The target is an IPT/TIG domain-containing protein from Pseudomonadota.

Target sequence: MKLSTVTIAVLASLVSGNLYADQYICKNISGTIQPSTADPDCNILKFKDRQFPDLTFLGPLPPGAPPVCFIGTLTATFGKNLKLTGTAFSGLFANGLGQLTGASAIKLSAGAVDLGRVFTKDLIFNPEGATTELLTVVGGSKTFKDGRGQFEITGNILYESAPFTGQLCIEDD

Starting minibinder sequence: MEKKRKIYFSDGKVMILTKKELKKEVKYLKKKYKKTKDLYYKEVYEDLYINLIVFDAEGVNFTVDV

Modelled complex:
């Protein structure tokens, strides 16, 4: 049994995502994130968004437990030559299988101008000591309201600075 | 006394615009893209839109890559 040609044409028409793609200005972004430090105030918990996960921790951490919230700084080039600086606030959840998931709120500035925050859901791949993080943009504030995008960090930012690359999309009114 | 920005195109063209004039230029070029589907207009207005977003920042290079 085969799908009819009419059925396929209708599905292709409904996936006119090219019209919705014109709603975003997407540029490459690349840069360096510095080693993360503990965030004892867990500032990521102070940000809200309809798509931003609620970072609820299961009970108090035992004494000496590793921190679950972090702060990092970064520099980036957005597009060809727009220099940005930023502060990433993050929270992580470890599962018992050595996998880390989490969320970040990344505040970005151009010089003294605060552009707003980018909110991400994070996957951290930790195979045999080679670390990669995949950050998926789920929203933002100000310039980055309803933003989209994805970043990849290559390296372990708990111990070293690491390069990142990706794409950041801002909504075009 | 409205602030103006020099915007440098990669082909050597320079525009000197207020924020209001830059908004108008972005809107104009976006309309031209929608009408013609010529990617030149899209690439230009996208860069100008980024310049508009950071218009008030000091020390930023205002550029368009053509």
């Amino acid at each position: 049994m085969k799908l009819s040609t009419v059925t396929i044409a209708v599905l292709a028409s409904l996936v006119s995502g090219n019209l919705y793609a014109d709603q975003y200005i997407c540029k490459n972004i690349s840069g360096t994130i510095q080693p993360s430090t503990a965030d004892p105030d867990c500032n990521i918990l102070k940000f809200k968004d309809r798509q931003f996960p609620d970072l609820t921790f299961l009970g108090p951490l035992p004494p000496g437990a590793p921190p679950v919230c972090f702060i990092g700084t970064l520099t980036a080039t957005f597009g060809k030559n727009l220099k940005l600086t930023g502060t990433a606030f993050s929270g992580l959840f470890a599962n018992g299988l050595g996998q880390l998931t989490g969320a970040s709120a990344i505040k970005l500035s151009a010089g003294a101008v605060d552009l707003g925050r980018v909110f991400t859901k994070d996957l951290i791949f930790n195979p045999e000591g080679a670390t990669t993080e995949l950050l998926t943009v789920v929203g933002g504030s100000k310039t980055f309201k309803d933003g989209r995008g994805q970043f990849e960090i290559t390296g372990n930012i708990l111990y070293e600075s690491a390069p990142f690359t990706g794409q950041l999309c801002i909504e075009d009114d | 006394m409205e602030k103006k920005r020099k915007i440098y195109f990669s082909d050597g063209k320079v525009m000197i615009l207020t924020k209001k004039e830059l908004k108008k230029e972005v809107k104009y070029l976006k309309k031209k893209y929608k009408k013609t589907k010529d990617l030149y207009y899209k690439e230009v207005y996208e860069d100008l839109y980024i310049n508009l977003i950071v218009f008030d920042a000091e020390g930023v290079n205002f550029t368009v890559d053509v």

Every structure and every outcome described here was computed by a structure prediction model, and none has been tested in the laboratory.

The first mutant carried Y33W, in the binder's first helix, and D56N, in the loop after its second helix. Together they were predicted to be strongly helpful, and this mutant became the new parent sequence. The contacts at the two sites hardly explain it. Tyr33 had only grazed the target's Asp22, and Trp33 held no steady contact; residue 56 touched the target's Val113 lightly both before and after. The visible gains lay nearby, where the binder's Val60 now rested against Ala110 and its Phe62 against Lys27 and Gly79. The pair was not separated, so neither mutation can claim the credit.

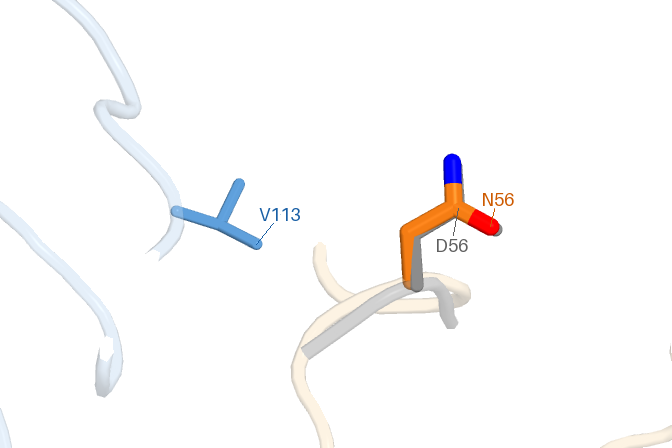
Close-up of D56N beside the target's Val113, with the old side chain in gray, the new one in orange and the target residue in blue. In every panel, a dashed line is a polar contact in that particular model; a bond that most other predictions lack is treated as absent in the text.

The next mutant combined W33K, Y45K, A57W and T63D. It was predicted to be very harmful, the model no longer placing the binder with confidence, and the parent sequence stayed as it was. In that parent, Tyr45 on the second helix hydrogen-bonded to the target's Asp172, Ala57 in the loop lay against Ala110 and Val113, and Thr63 hydrogen-bonded to Asn81 through both backbone and side chain. One plausible contributor is size: tryptophan is far bulkier than the alanine that had fitted at position 57. With so many simultaneous mutations, that remains a guess.

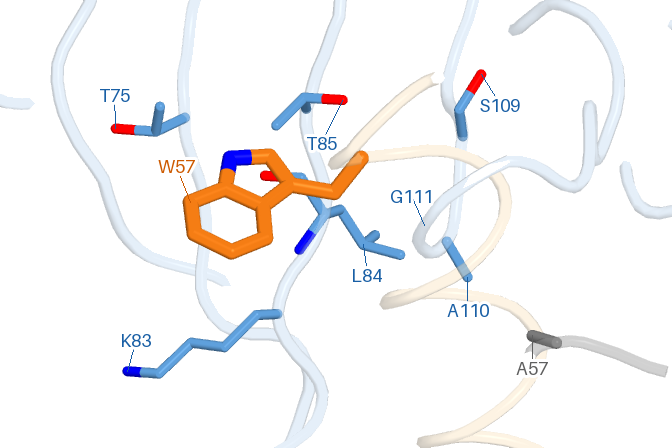
Close-up of A57W, laid onto the earlier design's pose, near the target's Ala110, Ser109 and Leu84.

N56D and T63L came next, both in the binder's loop region. This mutant was predicted to be harmful, and the parent sequence was kept. Asp56 touched Val113 as lightly as Asn56 had. At position 63 the change was larger: both hydrogen bonds to the target's Asn81 disappeared, leaving Leu63 with only a glancing contact. Leucine's side chain cannot hydrogen-bond, which may have contributed here. Elsewhere, the binder's Glu46 gained a salt bridge with Lys27, while Phe62 lost its contact with that same lysine.

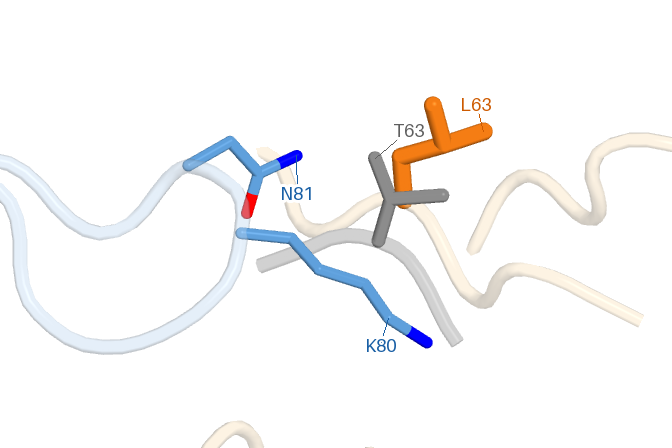
Close-up of T63L near the target's Lys80 and Asn81.

V54L, on the second helix, was then paired with T63Y. The prediction was strongly harmful, so the parent sequence did not change. Val54 had rested on the target's Leu82; Leu54 kept that contact and added Ala110. Tyr63 lay against Asn81 but gave up the hydrogen bonds Thr63 had made. Meanwhile Ala57 lost Ala110, and Phe62 lost Lys27 and Gly79. Leucine's extra bulk may have displaced these neighbors, though T63Y could equally have played a part. A new contact at the mutated site did not make the whole interface better.

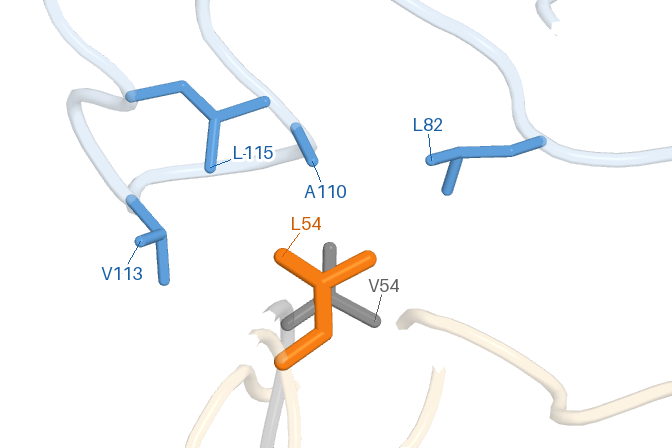
Close-up of V54L near the target's Leu82, Ala110, Val113 and Leu115.

T63Y appeared again, this time with Y45R. The mutant was predicted to be harmful, though less severely than the previous one, and was not carried forward. Arg45 replaced Tyr45's hydrogen bond to the target's Asp172 with a salt bridge, which sounds like a gain. However, the binder's Lys30 lost its own salt bridge with that aspartate. Two positive side chains may have been competing for one negative partner. Tyr63 again touched Asn81 without the hydrogen bonds, and contacts from Ile53 to Ile170 and from Phe62 to Lys27 also vanished.

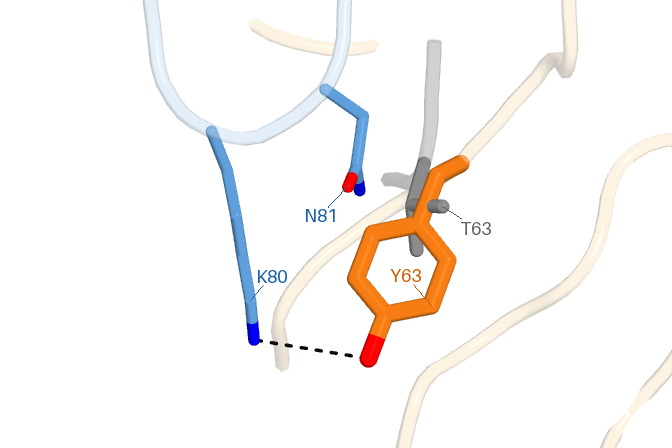
Close-up of T63Y near the target's Lys80 and Asn81.

Y45R was next joined to F62Q, in the loop. This combination was predicted to be very harmful, and the parent sequence held. Arg45 again took over Asp172 at Lys30's expense. Phe62 had lain against Lys27, Gly79 and Leu82; Gln62 merely brushed Asp114. The whole binder shifted, and Ala57 lost both Ala110 and Val113, although Glu46 gained contacts with Lys27 and Tyr49's side chain hydrogen-bonded to the backbone of Glu171. A polar glutamine is a poor substitute for a large aromatic ring, which may be part of the reason.

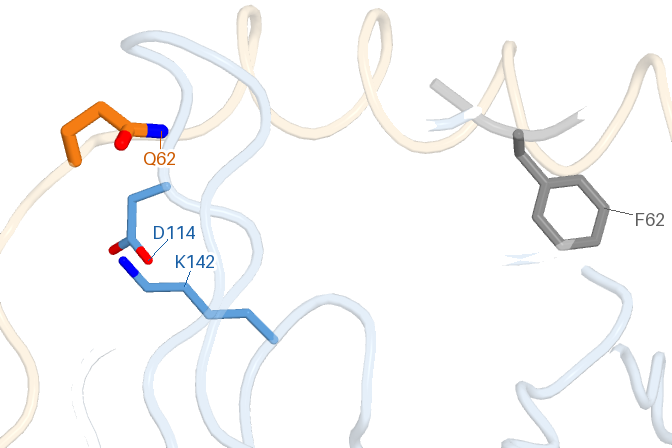
Close-up of F62Q near the target's Asp114 and Lys142, with the old binder laid onto the new pose.

The following mutant held E46W, Y49K and I50M, all on the second helix, plus T63L. It was predicted to be severely harmful, without a confident placement, and was set aside. In the parent sequence, Glu46 lay against the target's Ile25, Tyr49 against Ile25 and Asp172, and Ile50 against Lys27 and Phe78. T63L had been less damaging alongside N56D, so the helix mutations probably mattered more. One candidate is Y49K, which swapped a broad aromatic ring for a flexible charged chain.

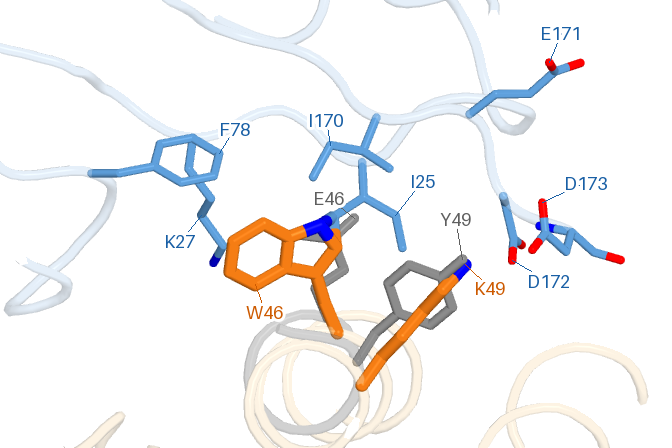
Close-up of Y49K and E46W near the target's Ile25, Lys27, Ile170 and Asp172.

N56D and T63L then returned together, now accompanied by Y8N, in the first strand, and Y45H. This mutant was predicted to be helpful and became the new parent sequence. Since the first two mutations had been harmful as a pair, the difference must involve Y8N, Y45H or both. Residue 8 had no steady target contact before or after. His45 kept a hydrogen bond to Asp172 and also lay against it, while Lys30 gained a hydrogen bond to that residue's backbone. Histidine, both polar and aromatic, may suit this spot. Leu63 now rested on Lys80 and Asn81 instead of grazing the latter, Tyr49's side chain reached the backbone of Glu171, and Val54 gained Ala110. The same T63L mutation thus behaved differently in different company.

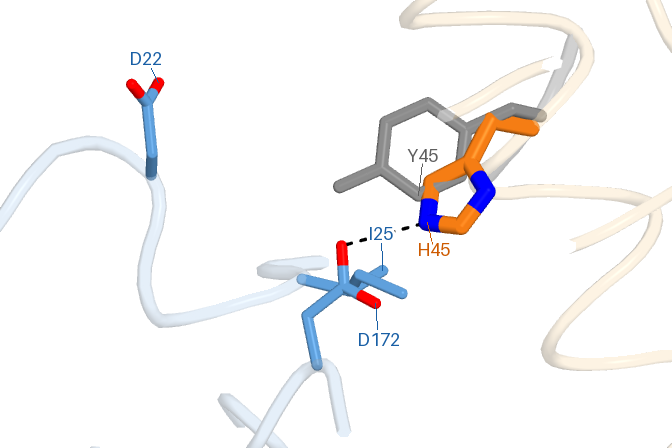
Close-up of Y45H near the target's Asp22, Ile25 and Asp172.

From this new parent came I53L, D56F, N61H and L63I. Together they were predicted to be harmful, so none was kept. Leu53 still lay against the target's Thr143, and Phe56 touched Val113 no more firmly than Asp56 had. The loop changed more: residue 61 lost the hydrogen bond its backbone had made to Asn81, and Ile63 lost Lys80, keeping only a faint contact with Asn81. Ile50 and Ala57 also lost contacts, with Phe78 and Ala110. A weaker hold around Asn81 may have contributed, but the mutations cannot be separated.

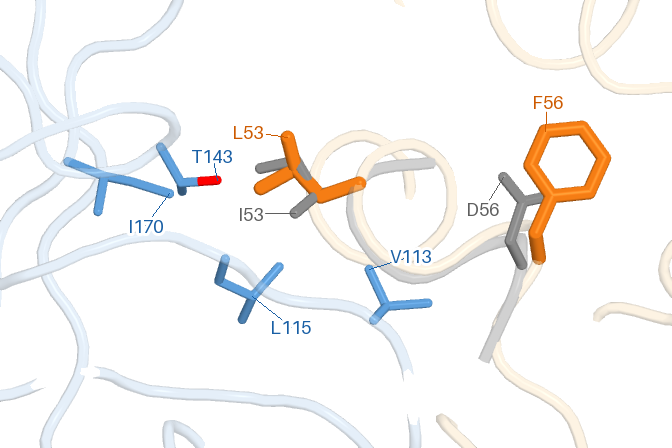
Close-up of I53L and D56F near the target's Val113, Leu115, Thr143 and Ile170.

L29Y, on the first helix, and V44A, on the second, formed the next mutant. The pair was predicted to be helpful and entered the parent sequence. Neither position had a steady contact with the target, before or after, so the interface does not explain the gain. Alanine generally suits a helix better than valine, so the binder's own fold may have benefited, but that is only an inference, and L29Y may have mattered as much.

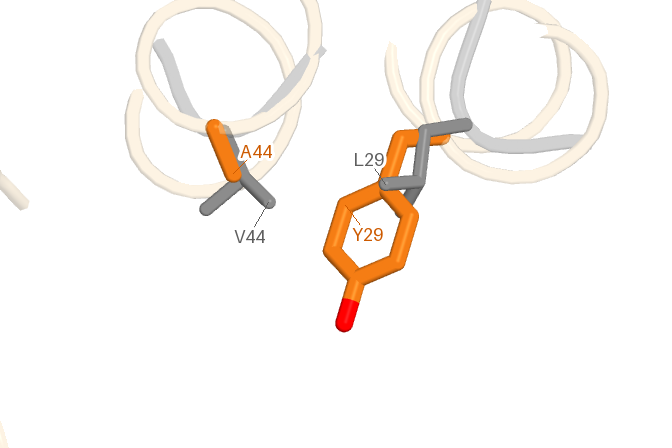
Close-up of L29Y and V44A, where no target residue lies close enough to be drawn.

D47Y and I50N followed, both on the second helix. The model predicted a very harmful effect and could not place the binder confidently; the parent sequence remained. Asp47 had formed a salt bridge with the target's Lys27, and Ile50 had lain against Lys27 and Phe78. The mutant gave up a negative charge facing a lysine and put a polar side chain where a greasy one had met an aromatic ring. Either loss could have hurt.

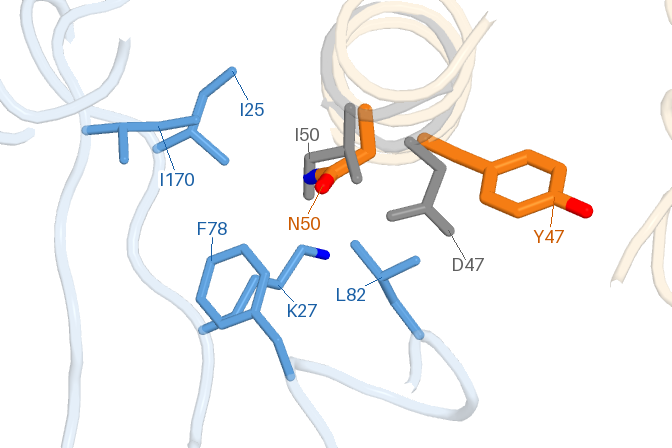
Close-up of I50N and D47Y, laid onto the earlier design's pose, near the target's Ile25, Lys27 and Phe78.

Another mutant brought together E46I, I53Y, D56Y and D65E. Its predicted effect was strongly harmful, again with no trustworthy placement, and it was not adopted. Glu46 had touched Ile25 and formed a salt bridge with Lys27; Ile53 had met Thr143; Asp56 had grazed Val113; and Asp65 had formed a salt bridge with Lys80. D65E preserved the negative charge, whereas E46I removed one opposite Lys27, a plausible but unproven source of trouble.

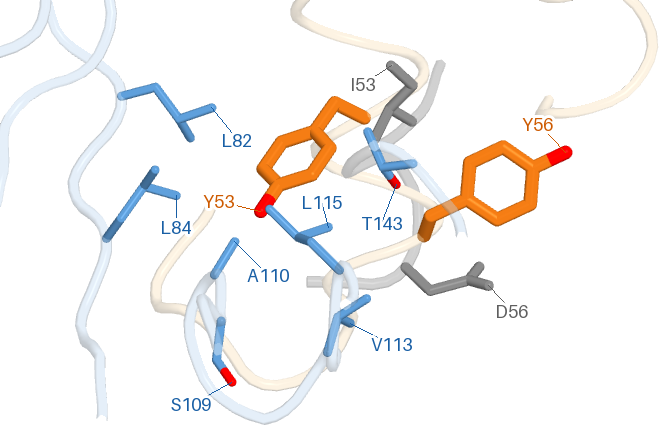
Close-up of I53Y and D56Y, laid onto the earlier design's pose, near the target's Ala110, Val113 and Thr143.

H45K and V54Y were tried together next. They were predicted to be very harmful, and the parent sequence stood. Lys45 formed a salt bridge with Asp172, but Lys30 lost its own, as it had with arginine at position 45. Tyr49 lost its hydrogen bond to the backbone of Glu171 and its contact with Asp172. At position 54, valine had touched Leu82, Ala110 and Leu115, while tyrosine kept only Leu82. Its greater size may have been poorly tolerated there.

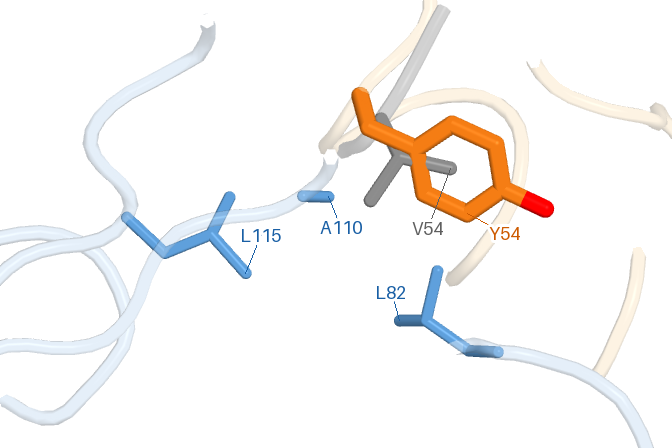
Close-up of V54Y near the target's Leu82, Ala110 and Leu115.

V54Y reappeared with W33R, H45N and D56F. Once more the prediction was severely harmful, with no reliable placement, and the mutant was dropped. Trp33 had only skimmed Asp22 and Asp56 had only skimmed Val113, so less contact was at stake there than at His45, which held Asp172, or at Val54. The bulk of tyrosine at position 54 is again a reasonable suspect, though H45N could also have contributed.

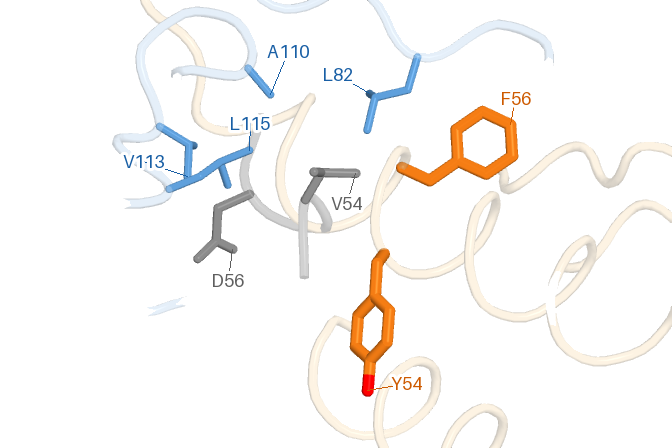
Close-up of V54Y and D56F, laid onto the earlier design's pose, near the target's Leu82, Ala110, Val113 and Leu115.

Y49K was next paired with N61L. This mutant was predicted to be very harmful, its position on the target uncertain, and the parent sequence was retained. Tyr49 had been a busy residue: it lay against Ile25, Ile170 and Asp172, and its side chain hydrogen-bonded to the backbones of Glu171 and Asp173. Asn61 had contributed a backbone hydrogen bond to Asn81. Lysine has no aromatic ring to replace tyrosine's, which may account for some of the damage.

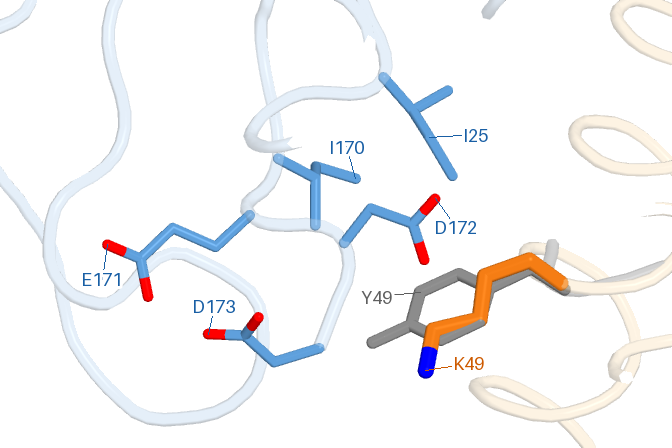
Close-up of Y49K near the target's Ile25, Ile170, Glu171, Asp172 and Asp173.

Y49K was also combined with D56I. The outcome was predicted to be strongly harmful, and the parent sequence was unchanged. Here the new contacts could be seen. Lys49 kept Ile25 and formed a salt bridge with Asp172, but lost Ile170 and the hydrogen bonds to the backbones of Glu171 and Asp173. Ile56 made no steady contact. The binder also shifted, costing Val54 its contacts with Ala110 and Leu115, and Ala57 its contact with Ala110. The added charge pairing apparently did not make up for what the tyrosine had supplied.

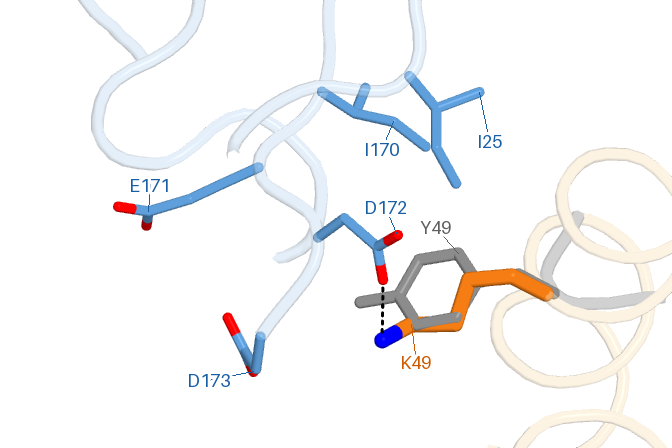
Close-up of Y49K near the target's Ile25, Ile170, Glu171, Asp172 and Asp173.

The best design overall was the mutant that introduced L29Y and V44A. Relative to the start it carries Y8N, L29Y, Y33W, V44A, Y45H and T63L, with position 56 back to aspartate, and it was predicted to be far better than the starting sequence.

Final sequence: MEKKRKINFSDGKVMILTKKELKKEVKYYKKKWKKTKDLYYKEAHEDLYINLIVFDAEGVNFLVDV

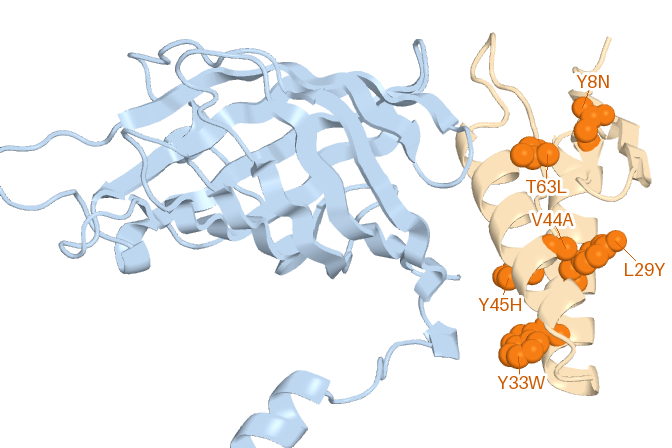
The whole final complex, with the target in pale blue, the binder in pale orange and the side chains that differ from the start as orange spheres.

For this target, the predictions favor a second helix that combines charge, an aromatic ring and compact greasy side chains. Glu46 and Asp47 should stay acidic to face the target's Lys27. Position 49 favors tyrosine, which offers both a ring and a hydrogen-bonding group; every mutant with lysine there fared very badly, though always with other mutations present. Position 54 favors valine, since the leucine and tyrosine variants all came out strongly harmful, also in combinations. Ile50 and Ile53 are best left as they are, and Ala57 is best kept small, though the evidence for each is shared with other mutations.

Around the target's Asp172, the favored arrangement is Lys30 with histidine at position 45. A second positive charge at 45 repeatedly cost Lys30 its salt bridge. In the loop, Asn61 and Leu63 hold the area around Asn81, and Asp65 pairs with Lys80. Leucine at 63 helped only in the right company, so it should not be treated as a universal improvement. Position 56 accepted aspartate or asparagine, while large greasy residues there appeared only in harmful combinations.

Above all, the predictions advise against judging a mutation by its new contact alone: several mutants gained a salt bridge or a wider contact and still lost more elsewhere. Nor do all gains arise at the interface, as positions 29 and 44 suggest.